# Reading a Nanobody Interface on a DUF7344 Domain

An isoleucine sits in a short loop of the target, a greasy side chain right beside an aspartate. Nearby helices add arginines, aspartates and leucines. What should a nanobody offer such a mixed surface?

The target is a DUF7344 domain-containing protein from Haloarculaceae, possibly one domain of it: MTQIHSDTDGTLVGAVELTDSDRHRLLTDERRRIALDVLSDRPGPVHLDELATEVATRESDTAMADPSAVERAAIALHHNHLPRLAASDIVEYDPETRQVH

The starting nanobody: QVQLQESGGGLVQPGGSLRLSCTASESRGIIVIMGWYRQISGKERELVARIRRVNGKTDYSDSVKGRFTITRDNTKNTVYLQMNSLKRGDTAVYYCNAVLLSGYDEYDIWGQGTQVTVSS

Here is the predicted structure of the unmutated complex.
Amino acid sequence: MTQIHSDTDGTLVGAVELTDSDRHRLLTDERRRIALDVLSDRPGPVHLDELATEVATRESDTAMADPSAVERAAIALHHNHLPRLAASDIVEYDPETRQVH
Amino acid sequence: QVQLQESGGGLVQPGGSLRLSCTASESRGIIVIMGWYRQISGKERELVARIRRVNGKTDYSDSVKGRFTITRDNTKNTVYLQMNSLKRGDTAVYYCNAVLLSGYDEYDIWGQGTQVTVSS
């Protein structure tokens, strides 16, 4: 008598935890939104280090992000976000000069 | 849900001009590109012009370069297509398009289309 009660409508009502995939997607959206806002506010190319500093600062909701948060943002922007955005022709990114426009 | 509202189509003589507009009502994702496609009767939908959010970089099909100009009003989520020197071959339904980001996914949304007819 341990049969789980299931509604034939396929709806199991209750608290739904975010999966690891959902959490990753939400954080990716916020970081990409911040990066695109920074890039759209600037008149010319932006160096990766400047972009990472702004992204980390805005993510931390403080006046200044700690250096390790800046480094983590730079790594993610360089290896993940900027290559994907450039592949879709949303930005231009030169990984050798680390300039974004 | 994001919706695109187009306007500005109509009937015009060869050599005339029209200005199309398209406004995005509300965005759940990040709009990164907006533009215009057209479908000439009996043909597949084709790119006309598009403009990027970052730097405002534009792309035009070869058939409209020099005659059409796409611009964006960042304050209103609105793009415009100024169509000059219209030819009978420009007769088509023109569709506004927006490209949005959500997570790693890109997806398109489309307007309902507006008819442009070039005829004497």
């Amino acid at each position: 008598m341990t049969q789980i009660h299931s509604d034939t409508d396929g709806t199991l009502v209750g608290a739904v935890e975010l999966t690891d995939s959902d959490r990753h997607r939400l954080l990716t959206d916020e970081r990409r939104r911040i990066a695109l806002d920074v890039l759209s506010d600037r008149p010319g190319p932006v160096h990766l280090d400047e972009l990472a500093t702004e992204v980390a600062t805005r993510e931390s909701d403080t006046a200044m992000a700690d250096p390790s948060a800046v480094e983590r943002a730079a790594i993610a922007l360089h290896h993940n976000h900027l290559p994907r955005l450039a592949a879709s022709d949303i930005v231009e990114y030169d990984p050798e000069t680390r300039q974004v426009h | 849900q994001v919706q695109l509202q187009e306007s500005g189509g109509g009937l015009v003589q060869p050599g005339g001009s029209l200005r199309l507009s398209c406004t995005a009502s509300e965005s759940r994702g990040i709009i990164v590109i907006m533009g215009w496609y057209r479908q000439i009767s009996g043909k597949e939908r084709e790119l006309v012009a598009r403009i990027r959010r970052v730097n405002g970089k534009t792309d035009y099909s070869d058939s409209v370069k020099g005659r059409f100009t796409i611009t964006r009003d960042n304050t209103k989520n609105t793009v415009y297509l100024q169509m000059n020197s219209l030819k009978r071959g420009d007769t088509a339904v023109y569709y506004c398009n927006a490209v949005l980001l959500s997570g790693y996914d890109e997806y398109d949304i489309w307007g309902q289309g507006t008819q442009v007819t070039v005829s004497s």

Every structure here is computed, as is every verdict on whether binding rises, falls or holds; nothing is measured. Numbering is sequential along each chain, with no antibody scheme. Changes are always in the binder, and each design is made from and compared with the reference, the best design so far, initially the starting nanobody.

## 1. V54F + G103Y

Binder V54, in CDR2, rests against target L39 and V91, while the backbone of G103, in CDR3, hydrogen-bonds to target D29 and R32. What happens when both become aromatic?

Prediction: Predicted affinity decreases sharply. No reliable binding mode emerges. Crowding is plausible, but either ring could be responsible.

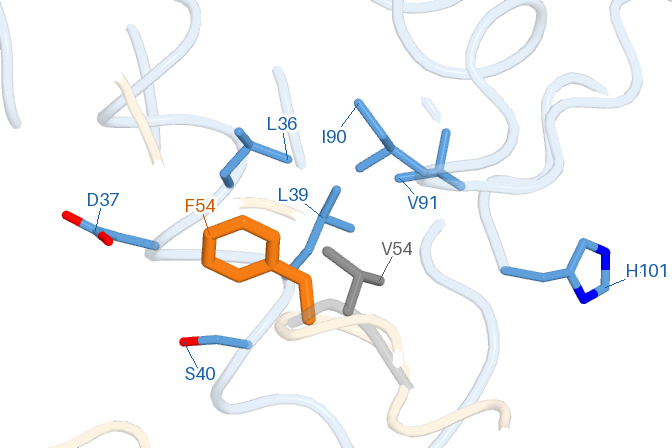
V54F near target L39, I90 and V91, with the old side chain gray, the new one orange and target residues blue. In every panel, a dashed line is a polar contact in that particular model; some don't hold up in repeat predictions, and the text doesn't count them.

## 2. Y104D + D105E

Binder Y104 lies against target T28, R32 and R84 and hydrogen-bonds to N80; its neighbor D105 has no steady partner. How does trading the ring for an acid, and lengthening the next acid, play out?

Prediction: The pair is computed to be favorable and becomes the reference. The D104 backbone hydrogen-bonds to target R84, which E105 grazes. Extra negative charge may suit this arginine-rich patch, though neither change is tested alone.

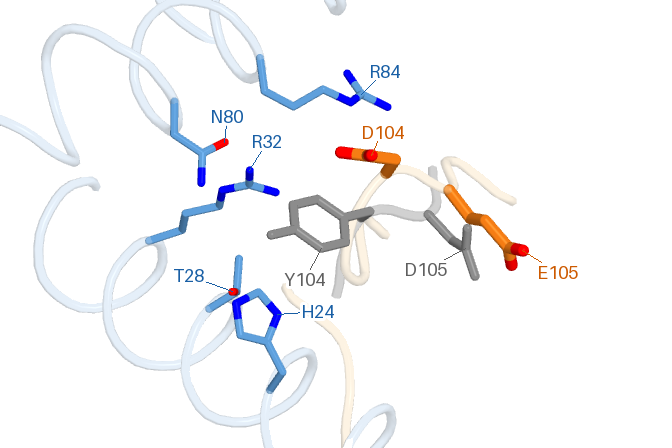
Y104D + D105E near target T28, R32, N80 and R84.

## 3. N55H + E106H

Binder N55 brushes target H101, and E106 hydrogen-bonds to target S88. What do histidines do here?

Prediction: They are predicted to destabilize the complex. Binder H55 reaches target G44 and H101, H106 keeps the bond to S88, and the pose shifts. Added contact evidently need not help; the shift or the lost acid may outweigh it.

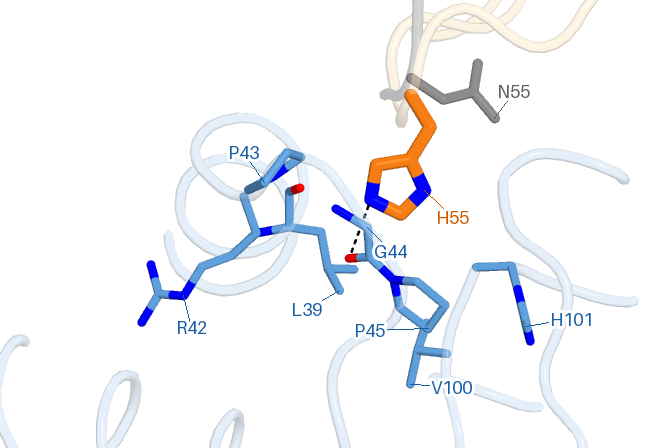
N55H near target G44 and H101.

## 4. S102D

Binder S102 hydrogen-bonds to target D29, with target R25 nearby. How does an aspartate fare between them?

Prediction: This is a predicted loss. D102 forms a salt bridge with target R25 but sits close to the like-charged D29, so repulsion probably outweighs the bridge.

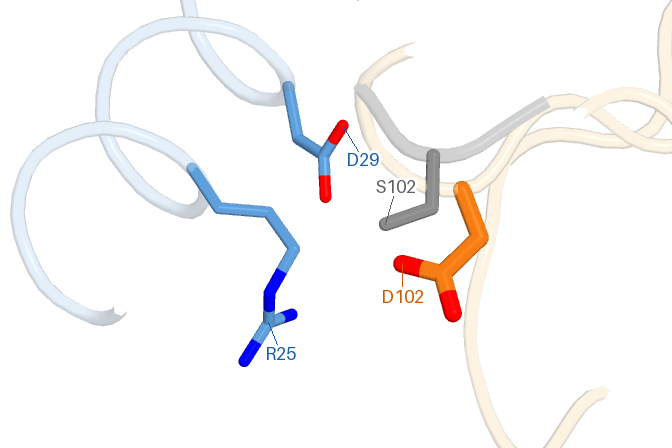
S102D beside target R25 and D29.

## 5. R28L + E106V

Binder R28, in CDR1, sits near the like charge of target R25, and E106 bonds to target S88. What if both turn hydrophobic?

Prediction: Predicted affinity decreases. L28 finds no steady partner, and V106 only skims target S88. Binder S102 and D104 lose their hydrogen bonds too, which may cost more than removing the repulsion saves.

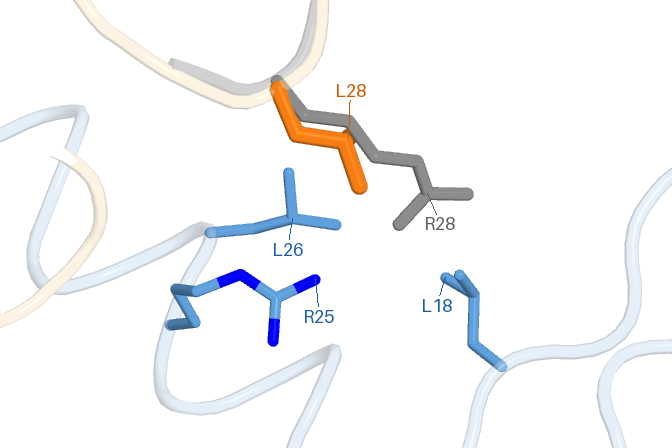
R28L near target L18, R25 and L26.

## 6. R53Y + S102V

Binder R53 forms a salt bridge with target D37, leans on L36 and bonds through its backbone to S40, though it lies near target R33. S102 bonds to target D29. What follows from replacing both?

Prediction: The pair is computed to be strongly unfavorable, and the complex cannot be modelled convincingly. Losing the bridge to target D37 is a likely cause, but valine may contribute.

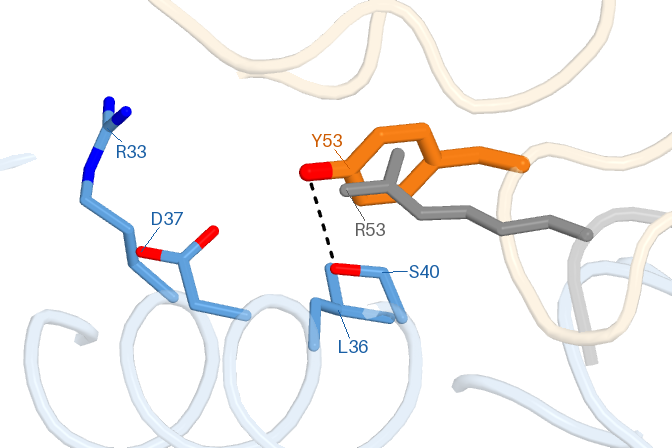
R53Y near target R33, L36, D37 and S40.

## 7. I30D + S102L

Binder I30 lies against target D29, R32 and R33, and S102 bonds to that same D29. What if the first turns polar and the second hydrophobic?

Prediction: Predicted affinity is essentially unchanged, so the reference stays. The pose shifts, D30 grazes target R33, and L102 meets target L26. New packing may offset the lost contacts, suggesting that the serine's bond is replaceable.

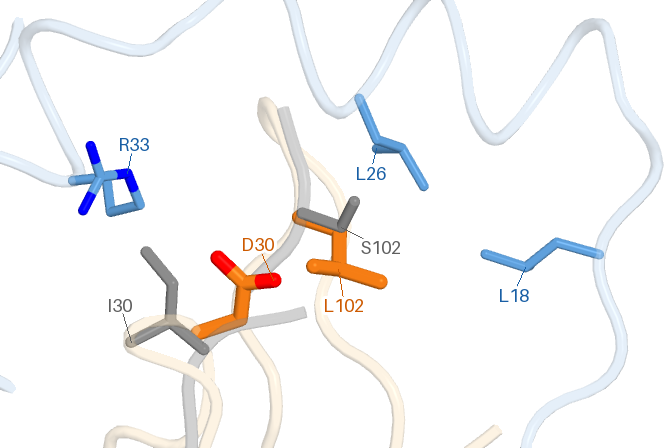
S102L + I30D near target L18, L26 and R33, with the old binder laid onto the new pose.

## 8. R52N + G103K

Binder R52 holds target D89 through a salt bridge and a hydrogen bond to its backbone. G103 bonds to target D29 and R32. What does moving a positive charge from CDR2 to CDR3 do?

Prediction: The result is a large predicted loss, with no dependable pose. Asparagine cannot form the bridge, and lysine may crowd the helix; their effects cannot be separated.

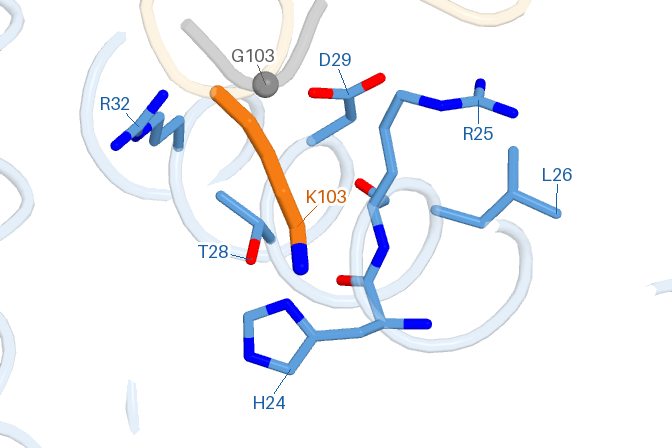
G103K near target R25, D29 and R32, with the variant laid onto the earlier design's pose.

## 9. L101E + E105Q

Binder L101 lightly contacts target D29, R32, R84, L85 and I90, while E105 grazes R84. How does relocating an acid within CDR3 turn out?

Prediction: The changes are predicted to destabilize the complex. Binder E101 forms a salt bridge with target R32, and Q105 has no steady partner. A charge may fit poorly beside target L85 and I90, or the acid at binder position 105 may be missed.

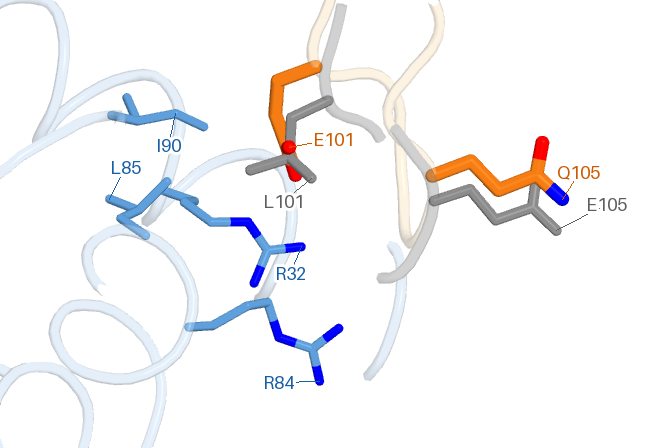
L101E + E105Q near target R32, R84, L85 and I90.

## 10. G103L

Binder G103 reaches target D29 and R32 through its backbone. What does adding a leucine side chain do on its own?

Prediction: Predicted affinity decreases. L103 keeps the bond to target D29 but loses the one to R32. Glycine's small size or backbone freedom probably helps the loop sit against the helix.

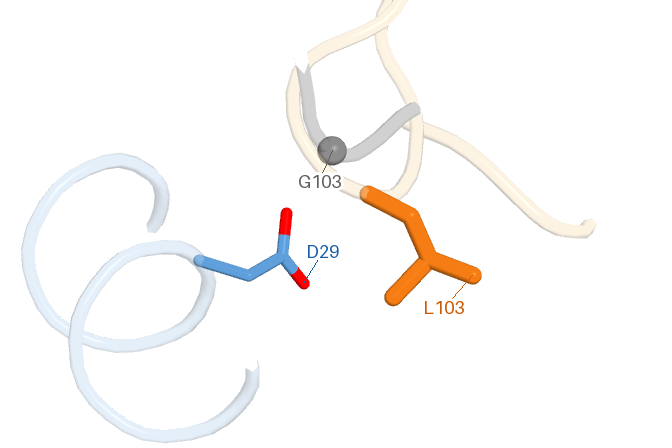
G103L beside target D29, with the old binder laid onto the new pose.

## 11. R28K + S102A

Binder R28 lies near target R25, and S102 bonds to target D29. How do two conservative substitutions compare?

Prediction: Together they are computed to be unfavorable. The K28 backbone bonds to target R33, while A102 only brushes D29. Alanine offers neither serine's hydroxyl nor leucine's reach, which may matter, although lysine could share the blame.

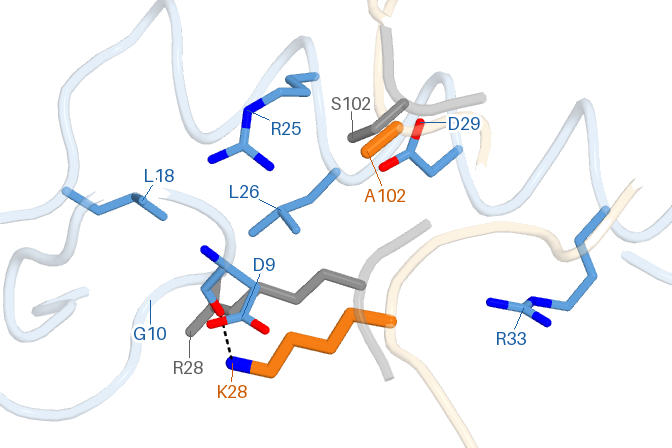
R28K + S102A near target R25, D29 and R33.

## 12. G103R

The backbone of binder G103 bonds to target D29 and R32. What would arginine do beside this acid and its basic neighbors?

Prediction: It brings a predicted loss. R103 keeps both backbone bonds and lies against target D29 and R25, close to the latter's positive charge. Repulsion may contribute, but neutral leucine also loses, so having a side chain here may itself be costly.

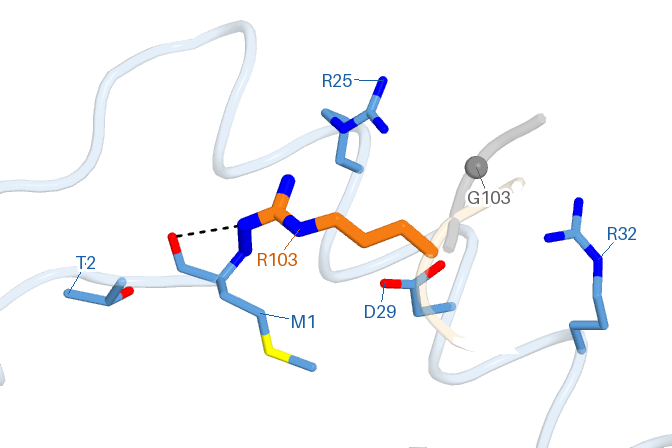
G103R near target R25, D29 and R32.

## 13. I30S + V32Y

Binder I30 contacts target D29, R32 and R33, and binder V32 contacts target I90. What comes of shrinking one and enlarging the other?

Prediction: The pair is computed to be roughly neutral and is not carried forward. S30 has no steady partner, while Y32 spans target L36 and I90. The ring may make up for the lost packing.

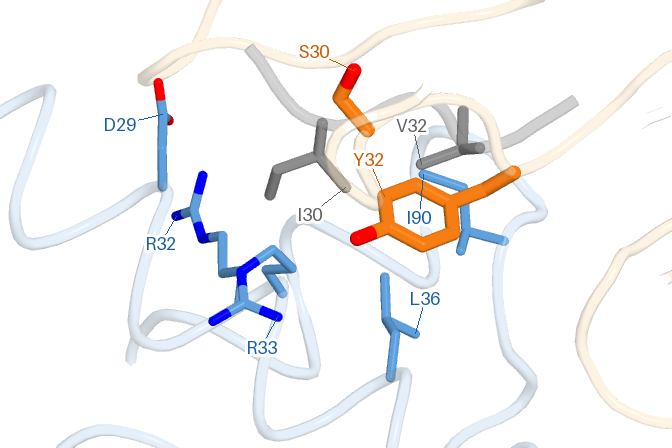
V32Y + I30S near target R32, R33, L36 and I90.

## 14. D104S + E105D

The backbone of binder D104 bonds to target R84, which E105 touches lightly. What if one acid goes and the other shortens?

Prediction: Predicted affinity decreases. S104 only skims target D29, R32 and R84, and D105 makes no steady contact. This supports the idea that target R84 prefers acids within reach, without showing which matters more.

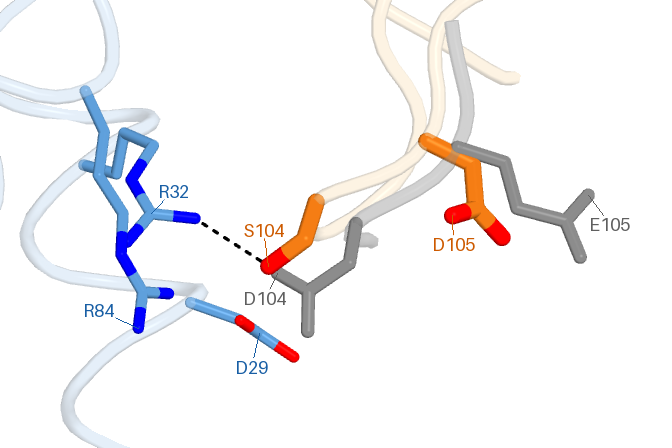
D104S + E105D near target D29, R32 and R84, with the old binder laid onto the new pose.

## 15. I30L + R53Y

Binder I30 rests on target D29, R32 and R33, while R53 bridges to target D37 and contacts L36 and S40. How does tyrosine fare with this different companion?

Prediction: The pair is predicted to destabilize the complex severely, leaving no credible pose. R53Y now appears in two such designs, while other changes at binder position 30 are tolerated in their pairings. Replacing the arginine is the likelier cause.

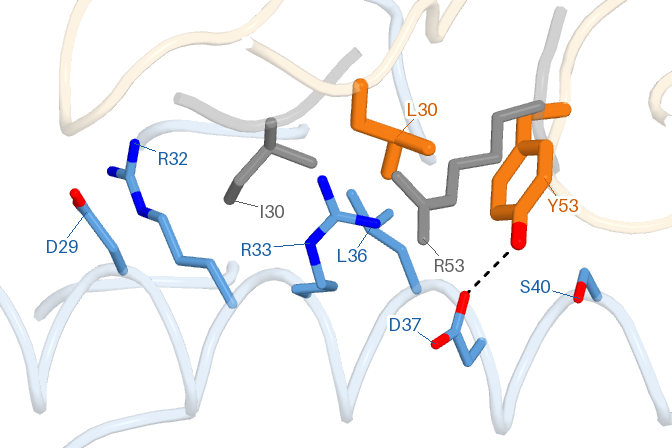
R53Y + I30L near target R32, R33, L36 and D37.

## 16. G29P + E105S

The backbone of binder G29 bonds to target R33, and E105 grazes target R84. What do proline and serine bring?

Prediction: The outcome is a predicted loss. Neither new residue has a steady partner, though the backbone of binder R28 now bonds to target R33. Proline may constrain CDR1, or removing the acid may weaken attraction to target R84.

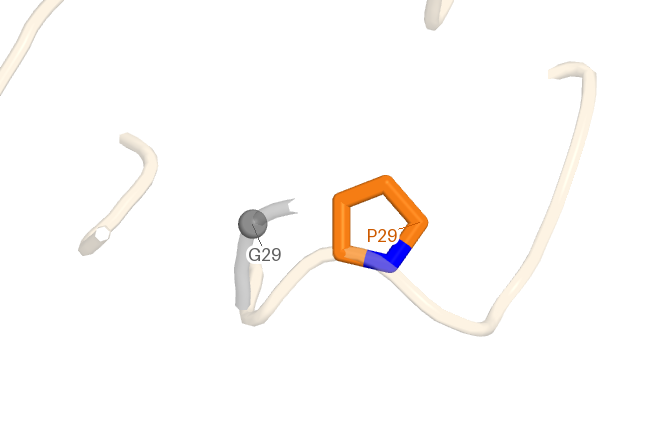
G29P, with the old binder laid onto the new pose and no target residue close enough to draw.

## 17. N55G

Binder N55 makes only glancing contact with target H101. What happens without its side chain?

Prediction: Predicted affinity increases, and this design becomes the reference. G55 has no steady contact, but binder R52 and V54 now rest on target V91, and binder R50 regains a salt bridge to target D89. Glycine may let CDR2 settle more comfortably.

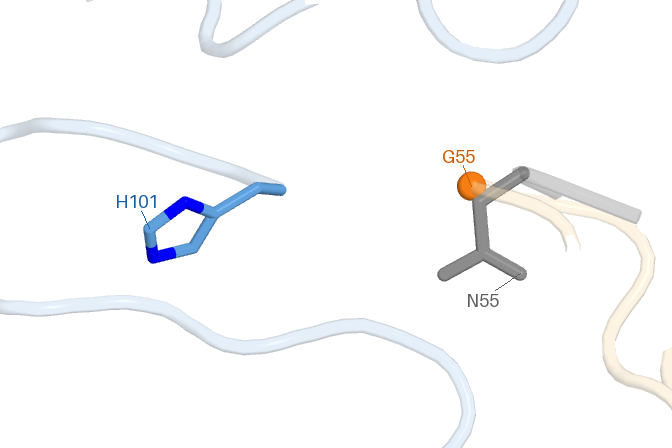
N55G near target H101.

## 18. M34K + L101M

Binder M34 has no steady partner, and L101 loosely touches target D29, R32, R84, L85 and I90. What do lysine and methionine make of these positions?

Prediction: The pair is computed to be strongly favorable and becomes the reference. K34 hydrogen-bonds to the backbone of target S88, and binder M101 nestles against target R32, R84 and L85. Binder R52 gains a salt bridge to target E92, while binder R50 and K57 lose theirs. Flexible methionine may fit better than branched leucine, but the credit belongs to the pair.

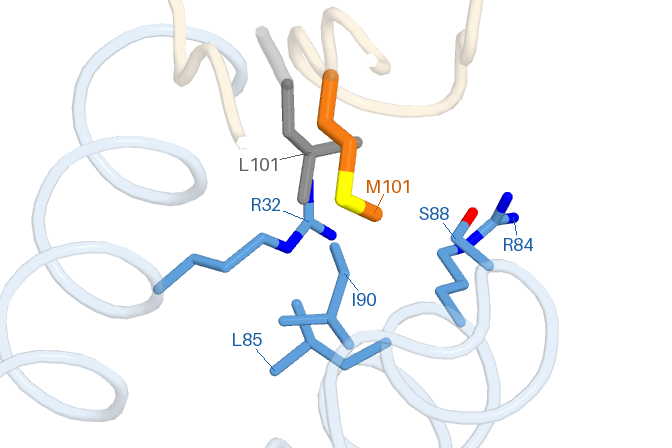
L101M among target R32, R84, L85, S88 and I90.

## 19. R52K + G103T

Binder R52 lies along target D89, I90 and V91 and bridges to D89 and E92. G103 bonds to target D29 and R32. How do lysine and threonine compare?

Prediction: They are predicted to destabilize the complex. K52 keeps the bridges but loses the packing. T103 contacts target R25 and T28 and bonds to D29 and R84, but no longer to R32. Binder K34 also releases target S88. Charge alone may not replace arginine, and glycine may again be missed.

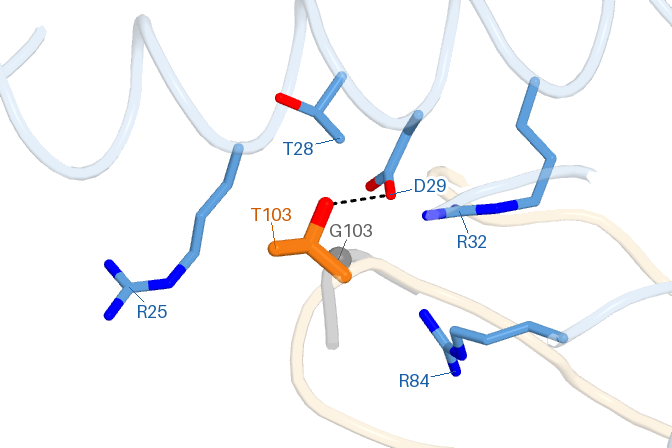
G103T near target R25, T28, D29, R32 and R84.

## What this target wants

The best design is design 18, carrying M34K + N55G + L101M + Y104D + D105E, a large predicted gain over the start: QVQLQESGGGLVQPGGSLRLSCTASESRGIIVIKGWYRQISGKERELVARIRRVGGKTDYSDSVKGRFTITRDNTKNTVYLQMNSLKRGDTAVYYCNAVLMSGDEEYDIWGQGTQVTVSS

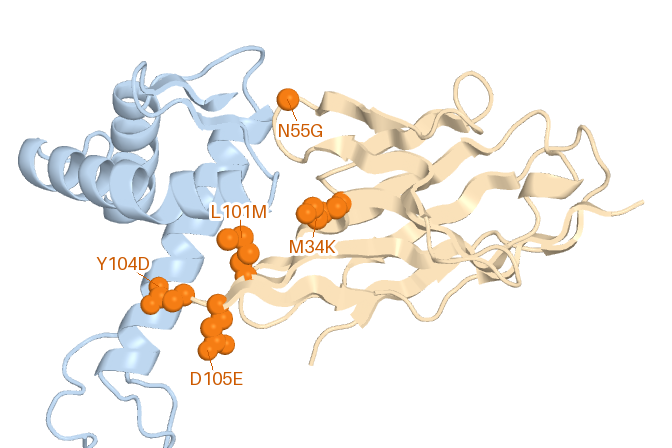
The whole final complex, with the target pale blue, the binder pale orange and the side chains that differ from the start as orange spheres.

Around the target's loop, the predictions favor hydrophobic cover and positive charge together. Binder V32, R52, R53 and V99 surround target I90, and V54 rests on target L39 and V91. Arginine at binder position 52 serves target D89 and E92, and arginine at 53 serves target D37. Glycine is preferred at binder position 55, and K34, tested only with M101, reaches the backbone of target S88.

Along the helices, the predictions favor a flexible hydrophobic side chain at binder position 101, serine at 102, glycine at 103 and acids at 104 to 106, where D104 and E106 form salt bridges with target R84. Binder position 30 appears more forgiving.

The predictions argue against a side chain at binder position 103, an acid at 102 beside target D29, replacing the arginines at 52 and 53, and stripping acids from CDR3, although the last two warnings rest on paired changes. A new salt bridge alone is no assurance of a predicted gain.